A binder for this site on the SMI1/KNR4 family protein from Amycolatopsis faced a mixed chemical problem. The surface was built largely from loops, in which acidic side chains lay among aromatic rings and backbone groups, beside strands carrying aliphatic residues. Covering such a patch means shielding greasy groups from water without leaving polar ones stranded. Every structure and every effect on binding described here came from computation, through a model's assessment of the predicted interface, and none was measured.

Target sequence: MSDEIWAALGATPLEEVRRRAAAIDEQTGITPVEVDGAERFAWNNGGGESAVWYFTPDGRALLLTFDHESDLNLYAEEDYAVQEALYRGVPEDLVRLVRDRPENYESLNLVDPETGAAIHYAGGVFWFDGERWARAEGFLDHCRREGLDPLSESGFAYCLGEYRFGEEFTR

Starting nanobody (VHH): QVQLQESGGGLVQAGGSLRLSCAVSGISVSDSTSYWYRQAPGKQRELVAIIATTGKRLYADSAKGRFTISRDNTKNTVYLQMDNLKPEDTAVYYCNARIDKDDYWGQGTQVTVSS

Predicted structure:
């Protein structure tokens, strides 16, 4: 199930992934945003699950997923470095797309008023290097330490069902 | 049975204030992380504020400096104090509480801010 969704994503050309991300974003009524030349598309189900995509002009991508009900929801975590460590292994220029645009409330920035810190929340962190999708190294390490499945417990499997990778898509 | 019941919504003029309450039964707010979300017409639901079990508070950028989340453990109630309200704050406001792997939603309360 979640492994099948992962395989289907990997078998889908990036341009088709982008096309479906854009179509779903348009359906939600969220205006697409350009961030430093990258296109951002988003979806959420209104109940705490979300996907945010960035597609760069050089053929890379970043996918952030979130599941409010999972143990990858780190809102209660006192040490903000735990959340930041999930991004380890992602190229810094892709991570900056997240840090510079705080607009996606469920998978992106919240502010701690005591320190002024912005914390870049996501459950699942995935990126495309120009040839293949990868799970971020820090995200995988965290899942390993906590006994979590990176595909079924990050919002990935739930959210990516909306895009129907590996199936017909008529939107 | 776990129940969350929001109250305190209503009609208010821009610049005004409202205090929302979320009365919780069946679980203790002191053992849960509590949230306020909102959903405006034609928009997706968005997170507004969080209060963790430790009392740590986090806010969406749109709420920072104007809204305050708090809780009263003896009344088992979570609050959202909303000050300097703007028409853009018009939405249905929902509370949520999460304990362990379970989360629970209220039915929502309408806040309408007139210009």
């Amino acid at each position: 199930m979640s492994d099948e969704i992962w395989a289907a994503l990997g078998a889908t050309p990036l341009e088709e992934v982008r096309r479906r991300a854009a179509a779903i974003d348009e359906q939600t009524g969220i205006t697409p945003v350009e961030v430093d030349g990258a296109e951002r598309f988003a979806w959420n189900n209104g109940g705490g699950e979300s996907a945010v995509w960035y597609f760069t002009p050089d053929g890379r991508a970043l996918l952030l997923t979130f599941d409010h009900e999972s143990d990858l929801n780190l809102y209660a975590e006192e040490d903000y470095a735990v959340q930041e460590a999930l991004y380890r292994g992602v190229p810094e220029d892709l991570v900056r797309l997240v840090r510079d645009r705080p607009e996606n409330y469920e998978s992106l920035n919240l502010v701690d008023p005591e320190t002024g810190a912005a914390i870049h929340y996501a459950g699942g962190v995935f990126w495309f290097d120009g040839e293949r999708w990868a799970r971020a190294e820090g995200f995988l390490d965290h899942c390993r330490r906590e006994g979590l499945d990176p595909l079924s417990e990050s919002g990935f499997a739930y959210c990516l069902g909306e895009y129907r990778f590996g199936e017909e898509f008529t939107r | 049975q776990v129940q969350l019941q929001e109250s305190g919504g209503g009609l208010v003029q821009a610049g005004g204030s409202l205090r929302l309450s979320c009365a919780v039964s069946g679980i203790s707010v002191s053992d849960s992380t509590s949230y306020w979300y909102r959903q405006a017409p034609g928009k997706q639901r968005e997170l507004v504020a969080i209060i963790a079990t430790t009392g740590k508070r986090l806010y969406a950028d749109s709420a920072k400096g104007r809204f305050t989340i708090s809780r009263d453990n003896t009344k088992n109630t979570v609050y959202l104090q909303m000050d300097n309200l703007k028409p853009e704050d018009t939405a249905v406001y929902y509370c949520n509480a999460r304990i362990d792997k379970d989360d629970y939603w209220g039915q929502g309360t309408q806040v309408t801010v007139s210009s």

Residues were numbered sequentially along each chain, without an antibody numbering scheme. Each candidate carried one replacement in the binder and was compared with the parent sequence, meaning the best design up to that point.

The first candidate was K101V in CDR3, where the lysine formed a salt bridge with the target's D71. With this replacement, recognition of the target was predicted to continue essentially unaltered, and the parent sequence was kept. The valine only grazed the target's E69. The salt bridge apparently contributed little, as is common for ion pairs that compete with water.

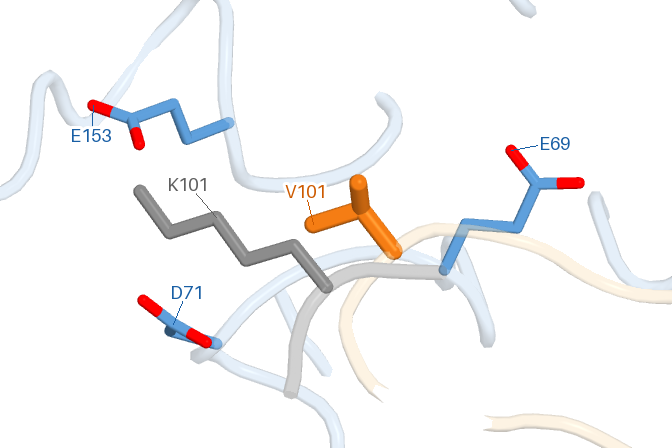
K101V near target E69 and D71, with the old side chain in gray, the new one in orange and target residues in blue. Here and below, any dashes link polar atoms that lie close in one sampled model; the discussion ignores those that don't recur across predictions.

L58M altered a CDR2 leucine that rested against the target's L110, D112 and Y121. The target was expected to find this candidate a looser partner, and it was set aside. No reliable binding pose emerged, so its contacts could not be read. Methionine is similarly hydrophobic but unbranched and more flexible, which suggested that shape mattered here.

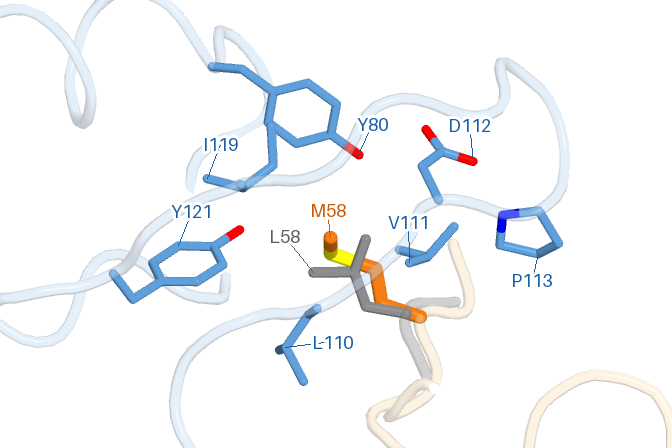
L58M among target L110, D112 and Y121.

S32T added a methyl group to a CDR1 serine that had no consistent contact with the target. The nanobody ended up a stronger binder in the prediction, and this became the parent sequence. The threonine made no lasting contact either, so the interface did not explain the gain. An effect on the loop's conformation was one possibility.

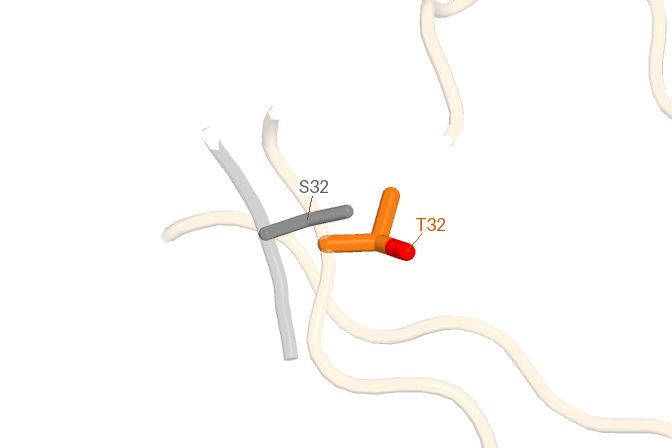
S32T, with no target residue close enough to be drawn.

D103N neutralized a CDR3 aspartate that lay against the target's E69, close to a charge of its own sign. Computed recognition deteriorated, and the aspartate stayed. The asparagine still touched E69 and formed a hydrogen bond with the target's H68, so the contacts offered no reason for the loss. Removing an apparent repulsion was not enough to improve the design.

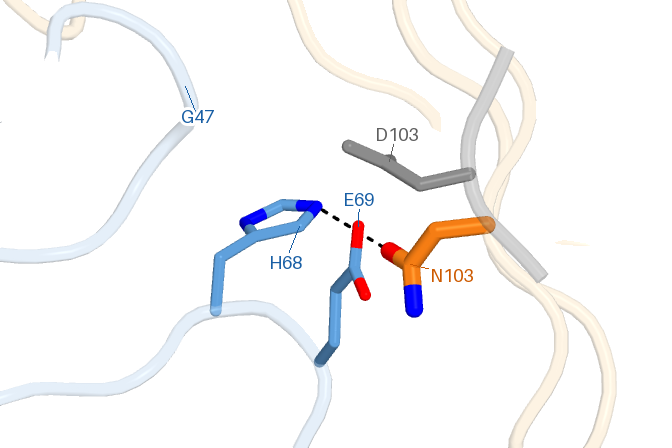
D103N beside target H68 and E69.

In T33E, a CDR1 threonine with no persistent target contact gave way to glutamate. The target was predicted to find this a tighter partner, and the replacement joined S32T in the parent sequence. The glutamate hydrogen-bonded to the target's N73 and lay against its Y75. Binder K56 and L58 also gained contacts with target A76 and Y75, respectively, while binder R98 lost a hydrogen bond to the backbone of target S70. The longer side chain probably helped by reaching a neutral polar partner that threonine could not, even on an acidic surface.

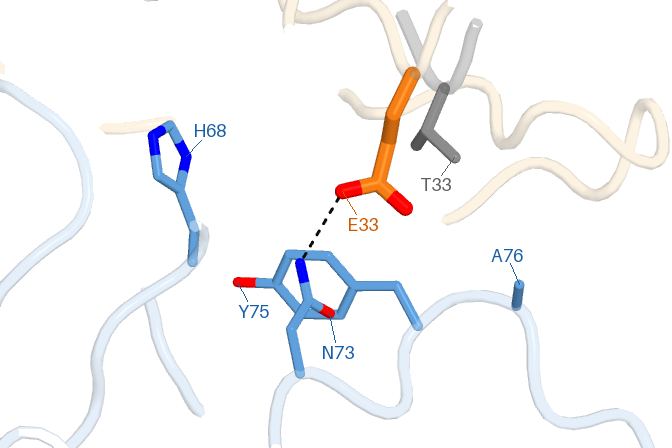
T33E next to target N73 and Y75.

L58V shortened the CDR2 leucine, which by then touched the target's Y75, L110, D112 and Y121. The modelled result was a far weaker binder, and it was dropped. Valine contacted target L110, V111 and D112 but reached neither tyrosine. The binder's E33 also lost its hold on target N73 and Y75, although new contacts appeared for it and for binder L47. The shorter side chain seemed to let the interface settle into a less favorable arrangement.

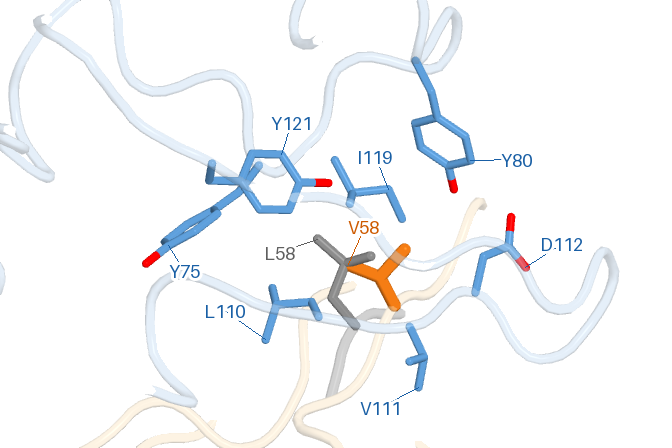
L58V among target Y75, L110, V111, D112 and Y121.

K56L replaced a CDR2 lysine that hydrogen-bonded to the backbone of the target's Y75 and E77 and lay against its A76 and Y80. Predicted recognition deteriorated sharply, leaving the parent sequence in place. The candidate could not be placed on the target with confidence. Leucine has no amino group to offer backbone carbonyls, so the loss of those bonds was a likely cause.

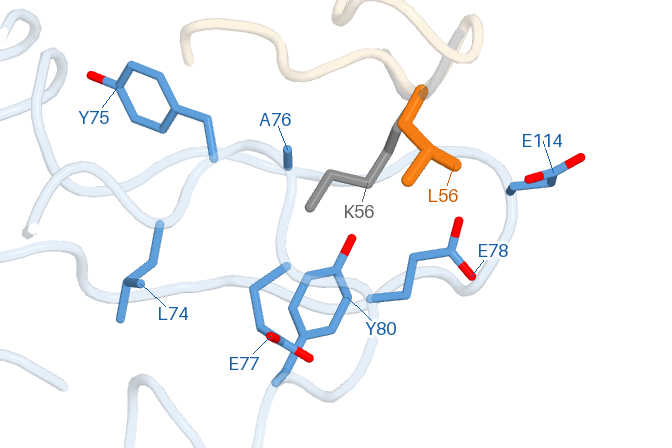
K56L, laid onto the earlier design's pose, near target Y75, A76, E77 and Y80.

R98L exchanged a CDR3 arginine that touched the target's H68 and E69 and hydrogen-bonded to the H68 backbone. The target was expected to find this candidate a tighter partner, and R98L was carried forward. The leucine lay against E69, and binder L47 picked up a contact with target S107. Despite the nearby acid, a compact nonpolar group may have suited this spot better than a long, charged one that is costly to immobilize and strip of water.

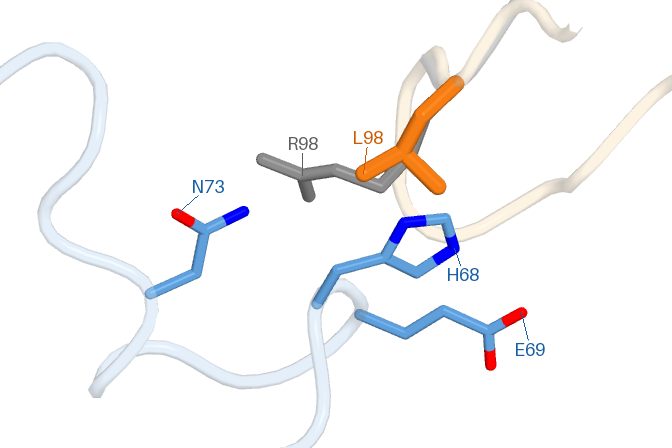
R98L beside target H68 and E69.

L58F put an aromatic ring in place of the leucine nestled among the target's Y75, L110, D112 and Y121. The nanobody came out a weaker binder by computation, so leucine was retained. Phenylalanine kept all four neighbors and added the target's Y80. Among other shifts, binder K56 gained a salt bridge with target D112 but lost its hydrogen bond to the Y75 backbone. The added bulk may have drawn the lysine away from a better position.

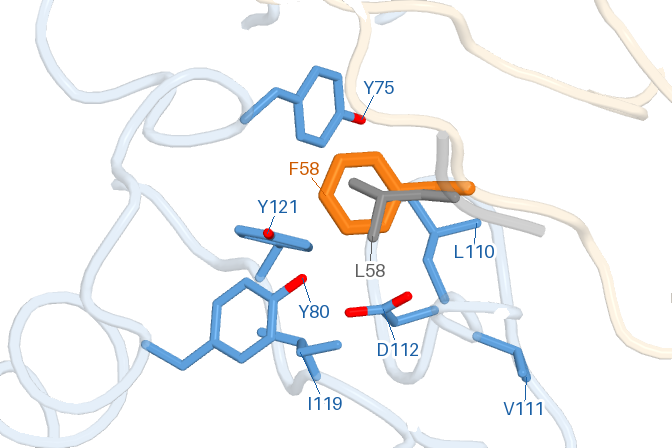
L58F among target Y75, Y80, L110, D112 and Y121.

A52Y enlarged a CDR2 alanine that sat against the target's A76. Recognition was predicted to deteriorate greatly, and the candidate was discarded. It yielded no trustworthy pose. Since even alanine's methyl group reached the target, there was probably too little room for a tyrosine ring.

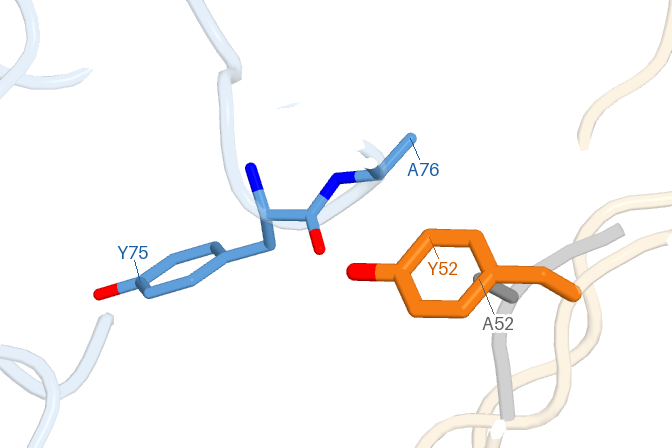
A52Y facing target Y75 and A76.

A52V gave the same alanine, still touching the target's A76, two more carbons. In the model the target found this a tighter partner, and it became the parent sequence. Valine contacted both Y75 and A76 of the target, while binder K56 no longer rested on A76. Together with the tyrosine result, this suggested a small hydrophobic gap that accepted a modest increase in size.

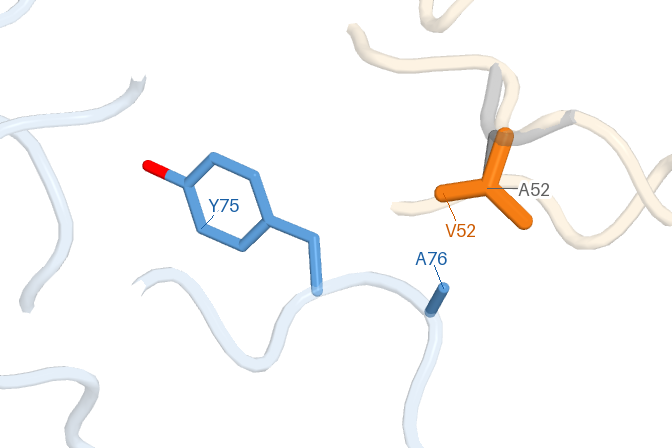
A52V facing target Y75 and A76.

L98N placed an amide where the CDR3 leucine now lay against the target's H68 and E69. The candidate ended up a weaker binder in the prediction and was not kept. Asparagine touched E69 and restored the hydrogen bond to the H68 backbone, and binder K56 regained its contact with target A76. Both arginine and asparagine had made that hydrogen bond and both ranked below leucine, which implied that nonpolar cover was worth more here.

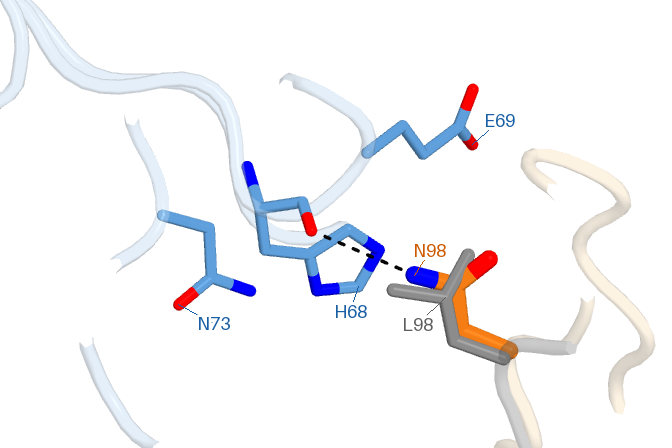
L98N beside target H68 and E69.

K56G removed the lysine side chain, which at this stage hydrogen-bonded to the target's Y80 as well as to the backbone of its Y75 and E77. Computed recognition deteriorated severely, and the lysine remained. No dependable pose was found. Glycine could replace none of the side chain's bonds and may also have loosened CDR2.

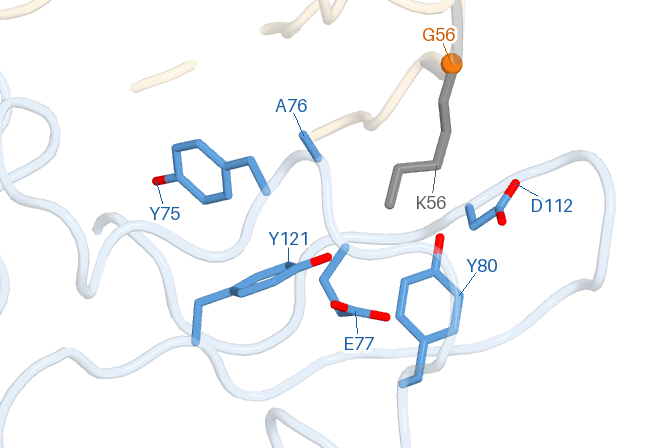
K56G, laid onto the earlier design's pose, near target Y75, E77 and Y80.

L58Y introduced a phenol where the leucine contacted the target's Y75, D112 and Y121. The target was predicted to find it a much looser partner, and the parent sequence stood. Tyrosine lay against target Y80, L110, D112 and I119 instead. Binder K56 again paired with target D112, this time giving up both backbone hydrogen bonds. Both aromatic replacements thus appeared to disturb the lysine, and the greater disturbance went with the greater loss.

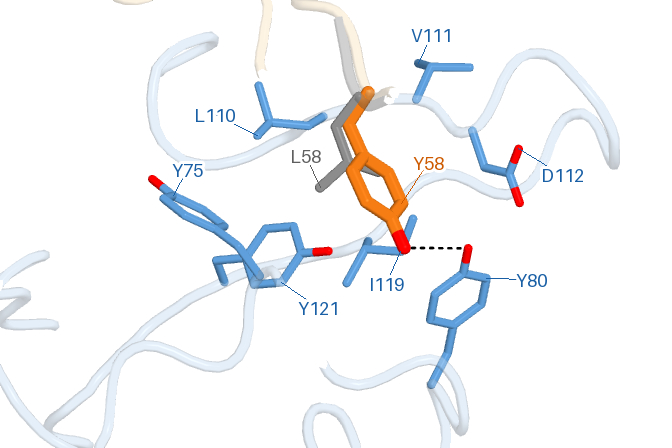
L58Y among target Y80, L110, D112 and I119.

K56M substituted a long, uncharged chain for the lysine bonded to the target's Y80 and to the backbone of its Y75 and E77. The nanobody was modelled as a far weaker binder, and the replacement was rejected. Its placement on the target was uncertain. Methionine approaches lysine in reach and flexibility, so this result, alongside leucine and glycine, pointed to the charged, hydrogen-donating tip as the important feature.

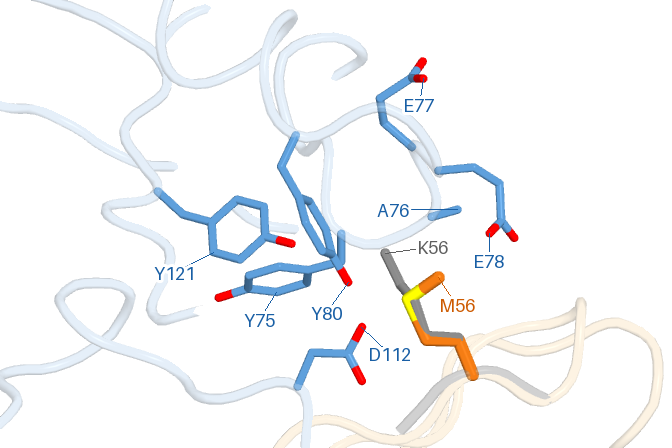
K56M, laid onto the earlier design's pose, near target Y75, E77 and Y80.

L58S put a small polar residue in place of the leucine touching the target's Y75, D112 and Y121. Predicted recognition fell steeply, and leucine stayed. The model produced no convincing pose. Serine presumably left the tyrosines poorly covered, and the smaller, larger and unbranched alternatives together suggested a space closely matched to leucine.

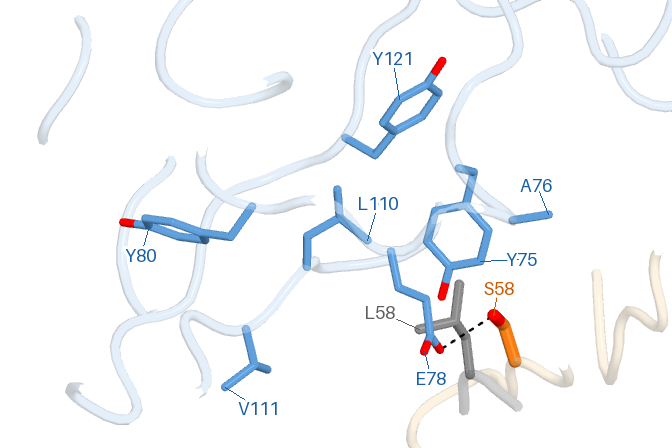
L58S near target Y75, L110 and Y121.

R57T changed a CDR2 arginine that only brushed the target's V111, D112 and P113. The target was expected to find this a practically unchanged partner, so the parent sequence was retained. Threonine skimmed the same residues. Although it lay between two sensitive positions, this side chain seemed to contribute little.

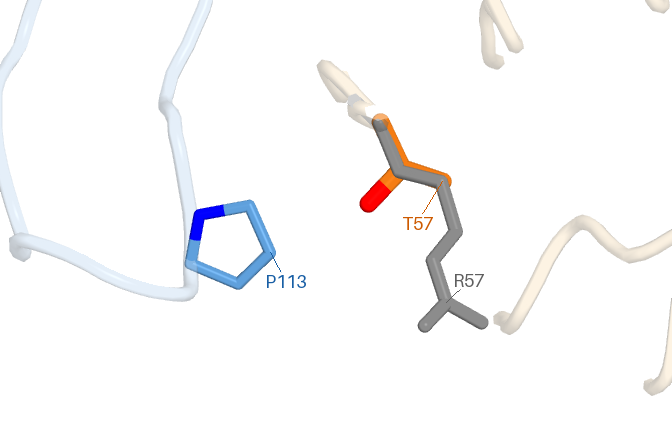
R57T near target P113.

The best design overall was S32T/T33E/A52V/R98L. Its predicted binding was far better than that of the starting nanobody, and its interface was modelled with confidence.

Final sequence: QVQLQESGGGLVQAGGSLRLSCAVSGISVSDTESYWYRQAPGKQRELVAIIVTTGKRLYADSAKGRFTISRDNTKNTVYLQMDNLKPEDTAVYYCNALIDKDDYWGQGTQVTVSS

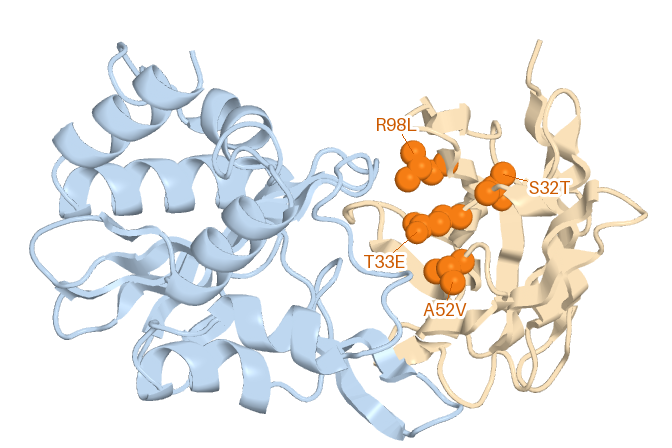
The final complex, with the target in pale blue, the binder in pale orange and side chains that differ from the start as orange spheres.

The predictions favored a binder that gathered CDR2 around the target's Y75 loop. Binder position 56 called for lysine, donating hydrogen bonds to the backbone of target Y75 and E77 and to Y80. Position 58 called for leucine against target Y75, D112 and Y121, and position 52 for a small hydrophobic residue, best filled by valine, over target Y75 and A76. Glutamate at binder 33 was favored for reaching target N73, and leucine at 98 for covering target H68 and E69. Threonine at 32 and aspartate at 103 were preferred for reasons the contacts did not reveal, while 57 and 101 each tolerated the replacement tried. Binder Y35, Y37, Q44, R45, L47, I50, Y59, K64 and W105 supplied further contacts but were never varied.

The changes to avoid, by these predictions, were removing the amino group at binder 56, altering the size or shape of 58, putting a large ring at 52 and using a polar side chain at 98. Close fit and well-placed hydrogen bonds were better guides than simply matching the target's negative charge.